Nanobody mutations at the helical face of a DjlA domain

A phenylalanine projects from one helix of this target, offering a binder a broad, nonpolar ring with charged residues on either side. The target is a co-chaperone DjlA N-terminal domain-containing protein from Candidatus Sumerlaeota, possibly just one domain of it, and the binder is a nanobody. Every structure and binding outcome here is computed, not measured.

Target sequence: MDNTTRKLVKLLQFTPDQIYHLFCLALCLTWADGAVSQKEGETLTRLGFGLGLSPEDIQALTENAESAIRETSLADVIAFSLASLKKSLTPEQMSGAKEILRFVAKSDREVPPNEKALLELIEELWKD

Starting nanobody: QVKLEESGGGSVQAGGSLRLSCAASGHVNSLSLMGWFRQVPGKEREGVARIITDDGSTWYADSVRDRFTISQDNAKNTVYLQMNSLKLEDTAIYYCTLLQRDPSNPKRMVAVWGQGTQVTVSS

Structure prediction before any mutation:
Amino acid sequence: MDNTTRKLVKLLQFTPDQIYHLFCLALCLTWADGAVSQKEGETLTRLGFGLGLSPEDIQALTENAESAIRETSLADVIAFSLASLKKSLTPEQMSGAKEILRFVAKSDREVPPNEKALLELIEELWKD
Amino acid sequence: QVKLEESGGGSVQAGGSLRLSCAASGHVNSLSLMGWFRQVPGKEREGVARIITDDGSTWYADSVRDRFTISQDNAKNTVYLQMNSLKLEDTAIYYCTLLQRDPSNPKRMVAVWGQGTQVTVSS
């Protein structure tokens, strides 16, 4: 996460609930084939710390999100996290969340097997 | 802790209609994702339709768009799947699902599945 994005995250003051859903959504973007690359793992870890998550929270959220995806689908977990964020984000926070998610998506150079779920995510966020 | 009970499955001729119901019991959060998956034996399960219980937003698989409608009755914690213009390929076991934050640990999501209801479409 670059300096500009890190400063934006701090200024926007996401609530704990928003932080968890934003991190969950970022993880979903990188969990395209059921595995996270080393580069994707590093990007998620830096984002988690930038959002104020502890190492224990990052691990627990990652494990839970992976389980929920396997029990339902990537698309379902994305849709749920999007709905949670749309309910509570201010317009400024929404714009910042889109920047953060765009940054995470760019770090994953491989096209995910669930490209449709990724496109649905982008469309839902950018409707506003 | 949450339980889902499906009903409304059965046999119908192609072009016909069926309405599935799914009642949730236990602690259901105001914000949850409820929906339907289906599975044909020998194939992977497929998401069919989903609804966000808080604001009523819906999503559909391309294969059922414009033929299936998901709706809800929040007073009864129940979702419905209206299936119109049914095709042979809609034959499957239909499962109701719920995804929400765990009421006992809001840092976790929990997914719940019903037992499934058979839908059979014949020519």

Numbering runs sequentially along each chain, not by an antibody scheme. The phenylalanine is target F80, initially contacted by binder L33, L99, R101 and M109. In the binder's CDR2, R50 and D54 form salt bridges with target D76 and K87. CDR3 reaches across to target Y20, D57 and N64, while the framework holds the backbone around target E71. Each trial mutates the best design so far, the incumbent, and is compared with it.

Trial 1 makes R50H/D54W in CDR2. The predicted interface is far worse than the incumbent's. Histidine is shorter than arginine and mostly neutral, and tryptophan is uncharged, so the pair removes the charges that meet target D76 and K87. That may explain the result, but the variant has no reliable pose to inspect.

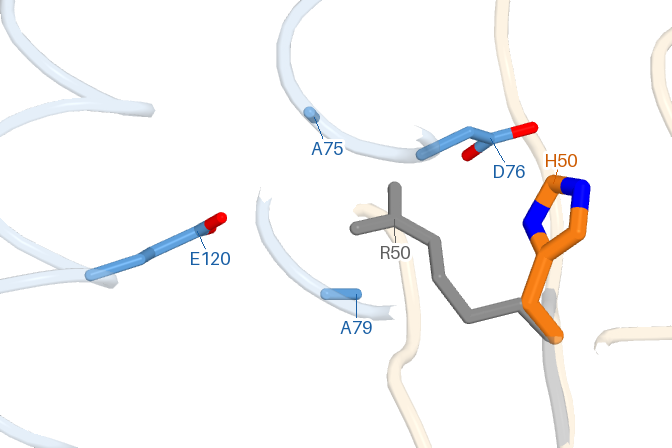
R50H near target D76, with the variant overlaid on the earlier pose, the old side chain gray, the new one orange and target residues blue. In every panel, a dashed line is a polar contact in that particular model; the text counts only contacts that most of the models share.

Trial 2 makes K107W in CDR3. According to the prediction, this variant binds better. The lysine hydrogen-bonds to and packs on target Y20, and forms a salt bridge with D57. Tryptophan keeps the Y20 packing, hydrogen-bonds to D57 and spreads over target L53, D57 and L61. Covering these leucines with a broad ring apparently outweighs the lost charge pair. K107W enters the incumbent.

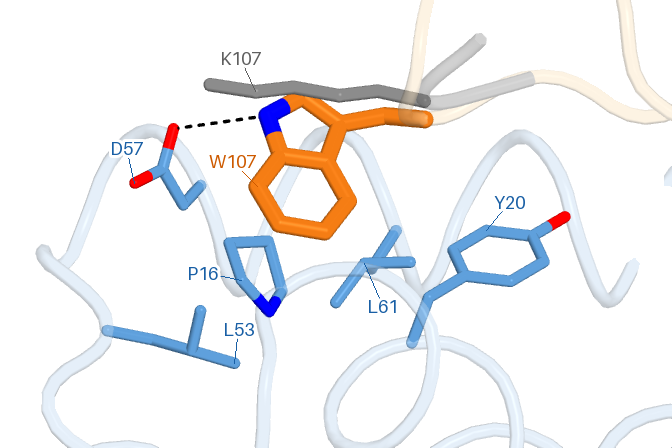
K107W among target Y20, L53, D57 and L61.

Trial 3 makes L99P/R108K in CDR3, a probable large impairment. In the incumbent, L99 packs on target D76, V77 and F80, and R108 rests on target N64. Lysine preserves the charge, whereas proline shortens a central side chain and constrains the backbone. Proline is thus the likelier culprit, though the pair is not separated and no placement is trustworthy.

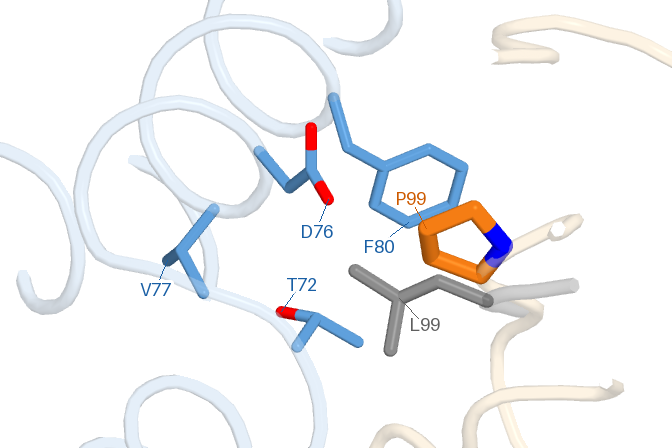
L99P beside target D76, V77 and F80.

Trial 4 makes L99W/W107F, and the computed verdict is a large loss. The variant finds no convincing pose. A bulky indole may crowd the space beside target V77 and F80, while phenylalanine at 107 offers Y20 and the leucines a smaller ring that cannot hydrogen-bond to D57. Either could contribute.

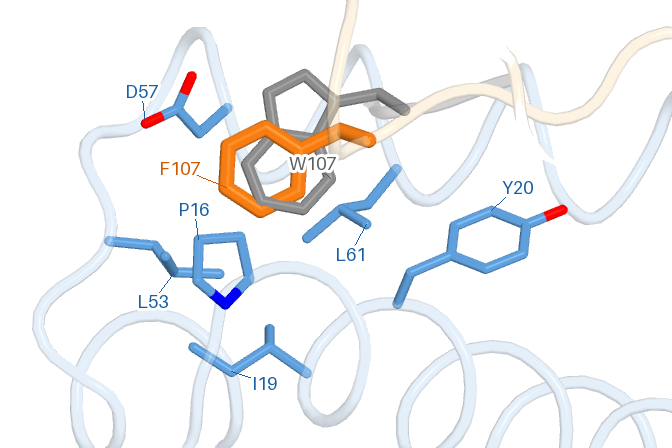
W107F near target Y20, L53, D57 and L61.

Trial 5 makes R101N/M109T in CDR3. In the model, this looks like a better binder. Asparagine gives up arginine's salt bridge with target D17 and its packing on Y20 and H21, but keeps the hydrogen bond to H21 and contact with F80. Threonine loses methionine's contact with target A68 and backbone bond to N64, yet still packs on Y20 and F80 and adds a second hydrogen bond to Y20. Binder P106 and W107 now reach target P16. Shorter polar side chains may let the loop settle closer, although the credit belongs to the pair. Both are carried forward.

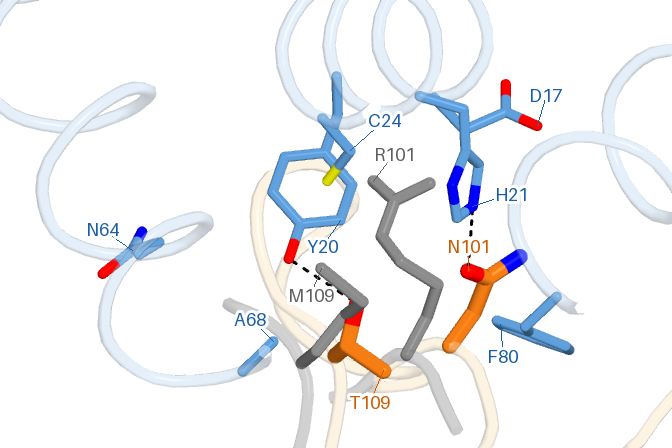
R101N/M109T near target D17, Y20, H21 and F80.

Trial 6 makes N101D, and binding is expected to be about maintained. Aspartate has nearly the shape of asparagine and preserves both the bond to target H21 and the packing on F80. It also puts a negative charge near target D17, with no evident net cost. The incumbent keeps N101.

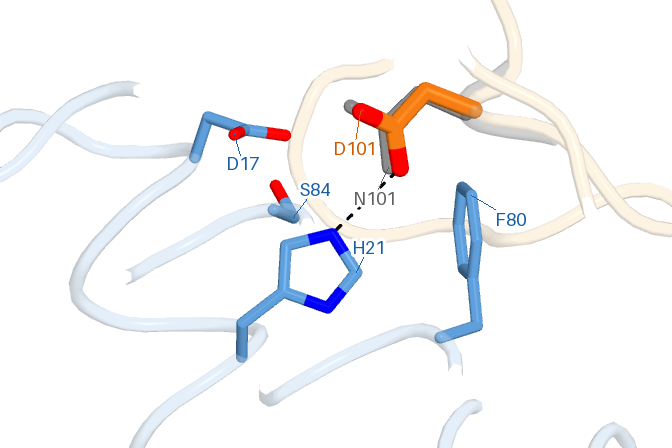
N101D beside target D17, H21 and F80.

Trial 7 makes L31F in CDR1 and P106A in CDR3. The modelled interface is roughly equal to the incumbent's. Phenylalanine repeats leucine's contacts with target F80, A83 and S84 and extends to K87, while alanine touches target P16 as proline does. The extra reach brings no apparent benefit in this pair, and neither mutation is kept.

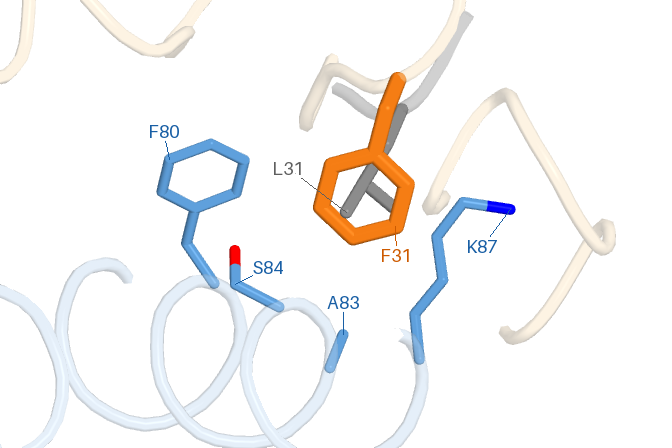
L31F against target F80, A83, S84 and K87.

Trial 8 makes S32P in CDR1 together with W107F. The prediction has this variant binding about as well as the incumbent. Serine only grazes target F80, and proline makes no consistent contact. Phenylalanine loses tryptophan's packing on target L53 and hydrogen bond to the P16 backbone, but retains contact with P16, Y20, D57 and L61 and the backbone bond to N64. A smaller aromatic ring can evidently serve here, which casts suspicion on L99W in trial 4, although the background has changed. The incumbent stands.

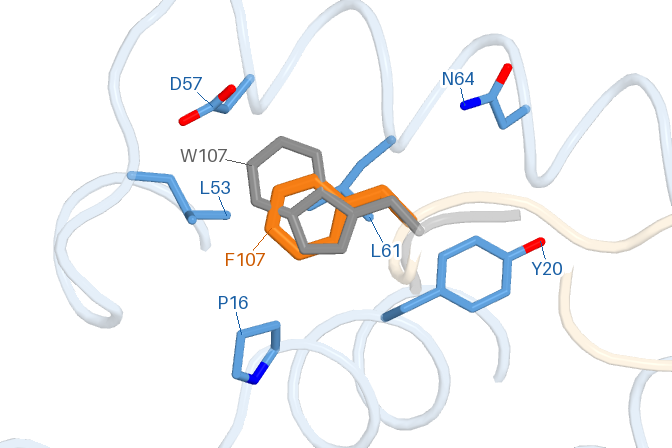
W107F among target P16, Y20, L61 and N64.

Trial 9 makes P106G/R108Y in CDR3, a probable impairment. Tyrosine widens arginine's contact with target N64 to include A60 and L61, but glycine leaves target P16 and only brushes D17. Binder W107 loses its packing on D57, and the backbone bond to N64 passes from W107 to T109. A looser, shifted loop tip may cost more than the new ring earns.

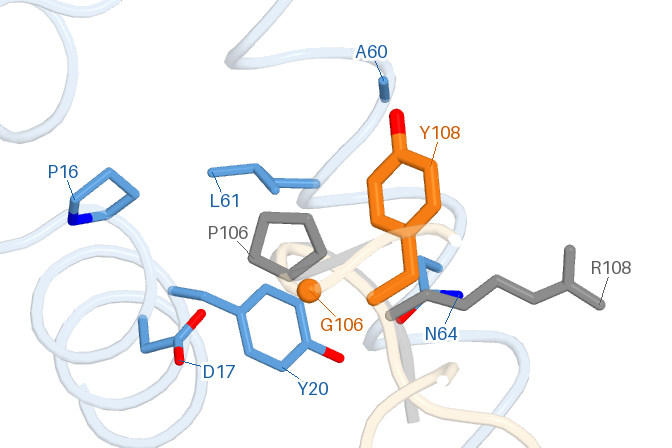
P106G/R108Y near target P16, A60, L61 and N64.

Trial 10 makes L31I in CDR1 and I52R in CDR2, and the computed verdict is a loss. Isoleucine at 31 touches only target K87, abandoning F80, A83 and S84. Arginine at 52 still packs on A83, but brings a positive charge toward a helix that already carries K86 and K87. Binder N101 also loses its packing on F80. Reduced coverage and an unwelcome charge are both plausible causes.

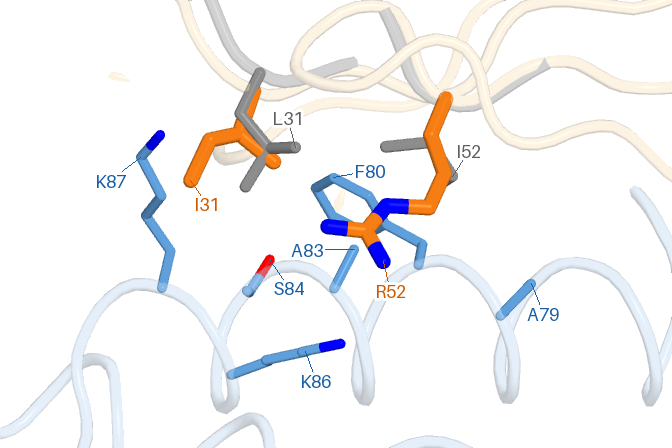
L31I/I52R facing target F80, A83, K86 and K87.

Trial 11 makes L99V/N105E in CDR3. The modelled variant looks like a worse binder. Valine keeps target F80 and touches T72, but loses D76 and V77. Asparagine at 105 scarcely meets target N64, and glutamate has no steady partner. Thinner packing at 99 is a reasonable explanation, though the added negative charge may also be unhelpful near an acidic surface.

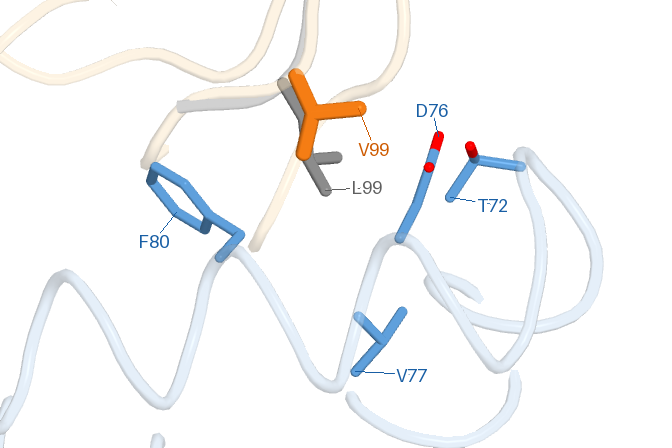
L99V near target T72, D76, V77 and F80.

Trial 12 makes W107F/R108P, and predicted binding is greatly reduced. The loop tip rearranges: F107 lies on target A60, L61 and N64, away from P16, Y20, L53 and D57, while P108 contacts Y20 in place of N64. Because W107F is tolerated on this same incumbent in trial 8, the proline probably distorts the loop and pulls the ring off its patch.

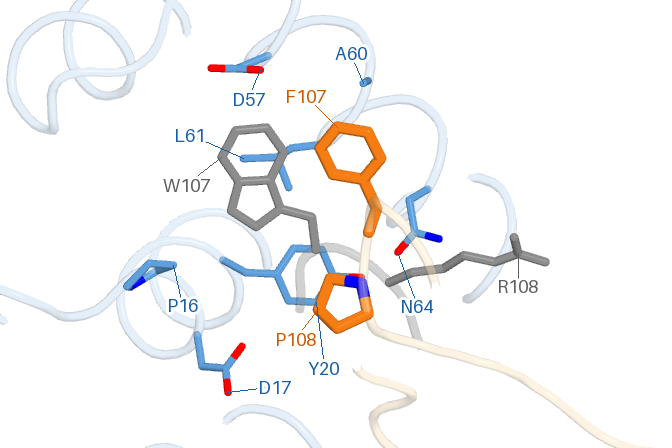
W107F/R108P near target Y20, A60, L61 and N64.

Trial 13 makes R50Y/R108G. The interface is predicted to be far worse, and the variant has no dependable pose. Tyrosine cannot replace arginine's salt bridge with target D76, and glycine removes the side chain resting on target N64 while making CDR3 more flexible. Both replacements of R50 accompany large losses, but each comes with a second mutation.

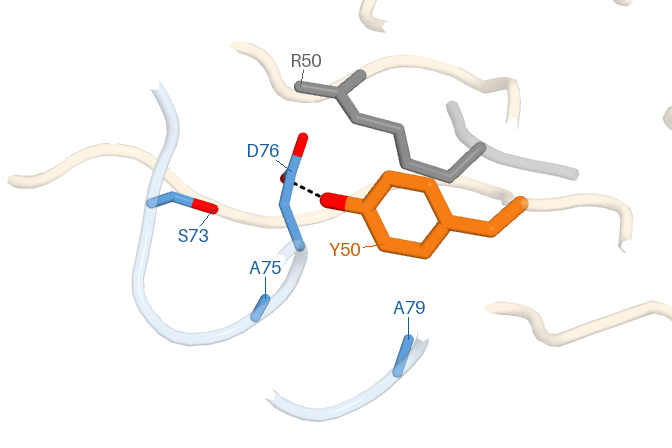
R50Y beside target S73, A75, D76 and A79.

Trial 14 makes T109W/A111R in CDR3. According to the prediction, this variant binds far worse. T109 fits against target Y20 and F80 and hydrogen-bonds to Y20, while A111 lightly touches target E71 and T72. Arginine could in principle pair with E71, but two much larger side chains may simply not fit. With no credible pose, crowding remains an inference.

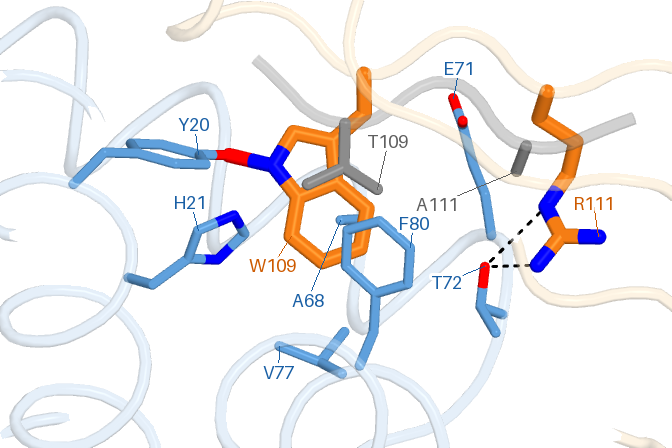
T109W/A111R near target Y20, E71, T72 and F80.

Trial 15 makes L99Y/P106I in CDR3, a probable improvement. Tyrosine keeps target V77 and F80 and trades D76 for A68 and T72. Isoleucine keeps P16 and adds D17. Binder N101 gains a hydrogen bond to D17, though it leaves F80. Tyrosine may fill space that leucine leaves open without the width of tryptophan, while isoleucine covers more of the neighboring helix. Their contributions cannot be separated, and both enter the incumbent.

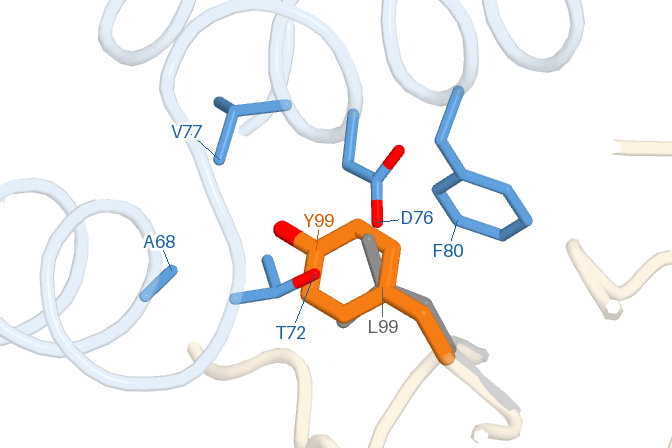
L99Y among target A68, T72, V77 and F80.

Trial 16 makes Y99M/T109L, and the computed verdict is a loss. Methionine returns to the leucine pattern of target D76, V77 and F80, giving up A68 and T72. Leucine at 109 packs on Y20, A68 and F80 but loses both hydrogen bonds to Y20, and binder N101 loses its bond to D17. Nonpolar packing alone seems a poor substitute for the ring and these polar contacts.

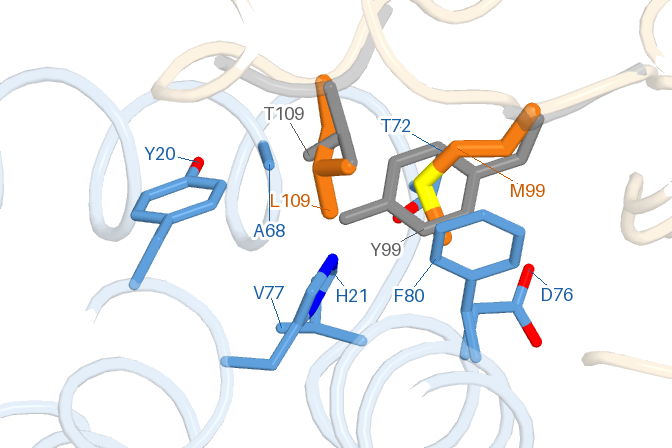
Y99M/T109L near target Y20, A68, V77 and F80.

Trial 17 makes S30K/L31D in CDR1, and binding is expected to stay about the same. Serine at 30 skims target K87, and lysine finds no stable contact. Aspartate at 31 exchanges packing on target F80, A83 and S84 for a salt bridge with K87. The charge pair may offset the lost packing, which suggests that this edge can be held in more than one way. Neither mutation is kept.

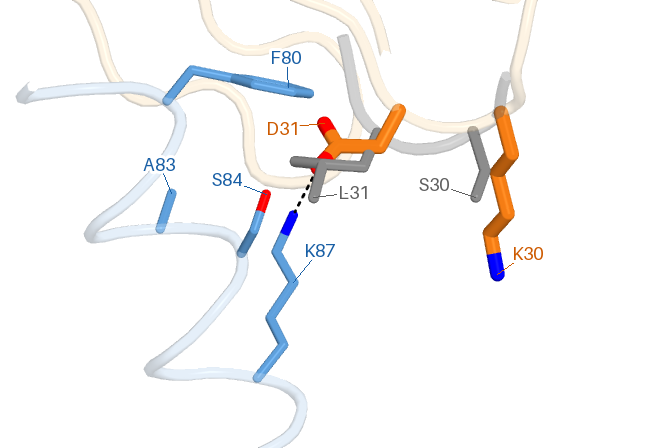
S30K/L31D near target F80, A83, S84 and K87.

The best design overall is that of trial 15, carrying L99Y/R101N/P106I/W107/T109 in place of the starting residues through the mutations K107W, R101N/M109T and L99Y/P106I. Its modelled interface is confident, and it is predicted to bind far better than the starting nanobody.

Final nanobody: QVKLEESGGGSVQAGGSLRLSCAASGHVNSLSLMGWFRQVPGKEREGVARIITDDGSTWYADSVRDRFTISQDNAKNTVYLQMNSLKLEDTAIYYCTLYQNDPSNIWRTVAVWGQGTQVTVSS

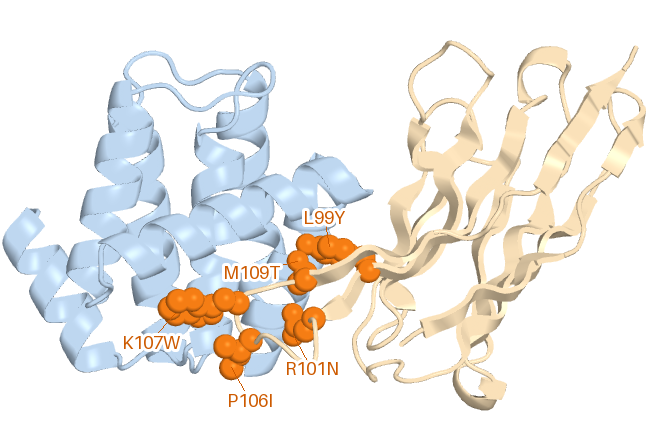
The whole final complex, with the target pale blue, the binder pale orange and side chains that differ from the start as orange spheres.

The predictions favor a binder that covers two patches. Around target F80 and V77, they favor tyrosine at binder 99, supported by nonpolar L33 and I52. Around target Y20 and L61, they favor an aromatic ring at binder 107, with tryptophan the best-supported choice and a nonpolar neighbor such as I106 against target P16. Between the patches, compact polar side chains suit the site: T109 for target Y20, and asparagine or aspartate at 101 for target H21. The salt bridges from binder R50 to target D76 and from D54 to K87 appear worth preserving, as do the bonds from framework R45 and W113 to the target backbone at R70 to T72. Binder 31 has more latitude, accepting leucine, phenylalanine or aspartate.

The predictions disfavor proline, valine, tryptophan or methionine at binder 99, bulk at 109 and 111, arginine at 52, glycine at 106, and replacing R108, especially with proline. These cautions all come from paired mutations, so the case against any single substitution is tentative.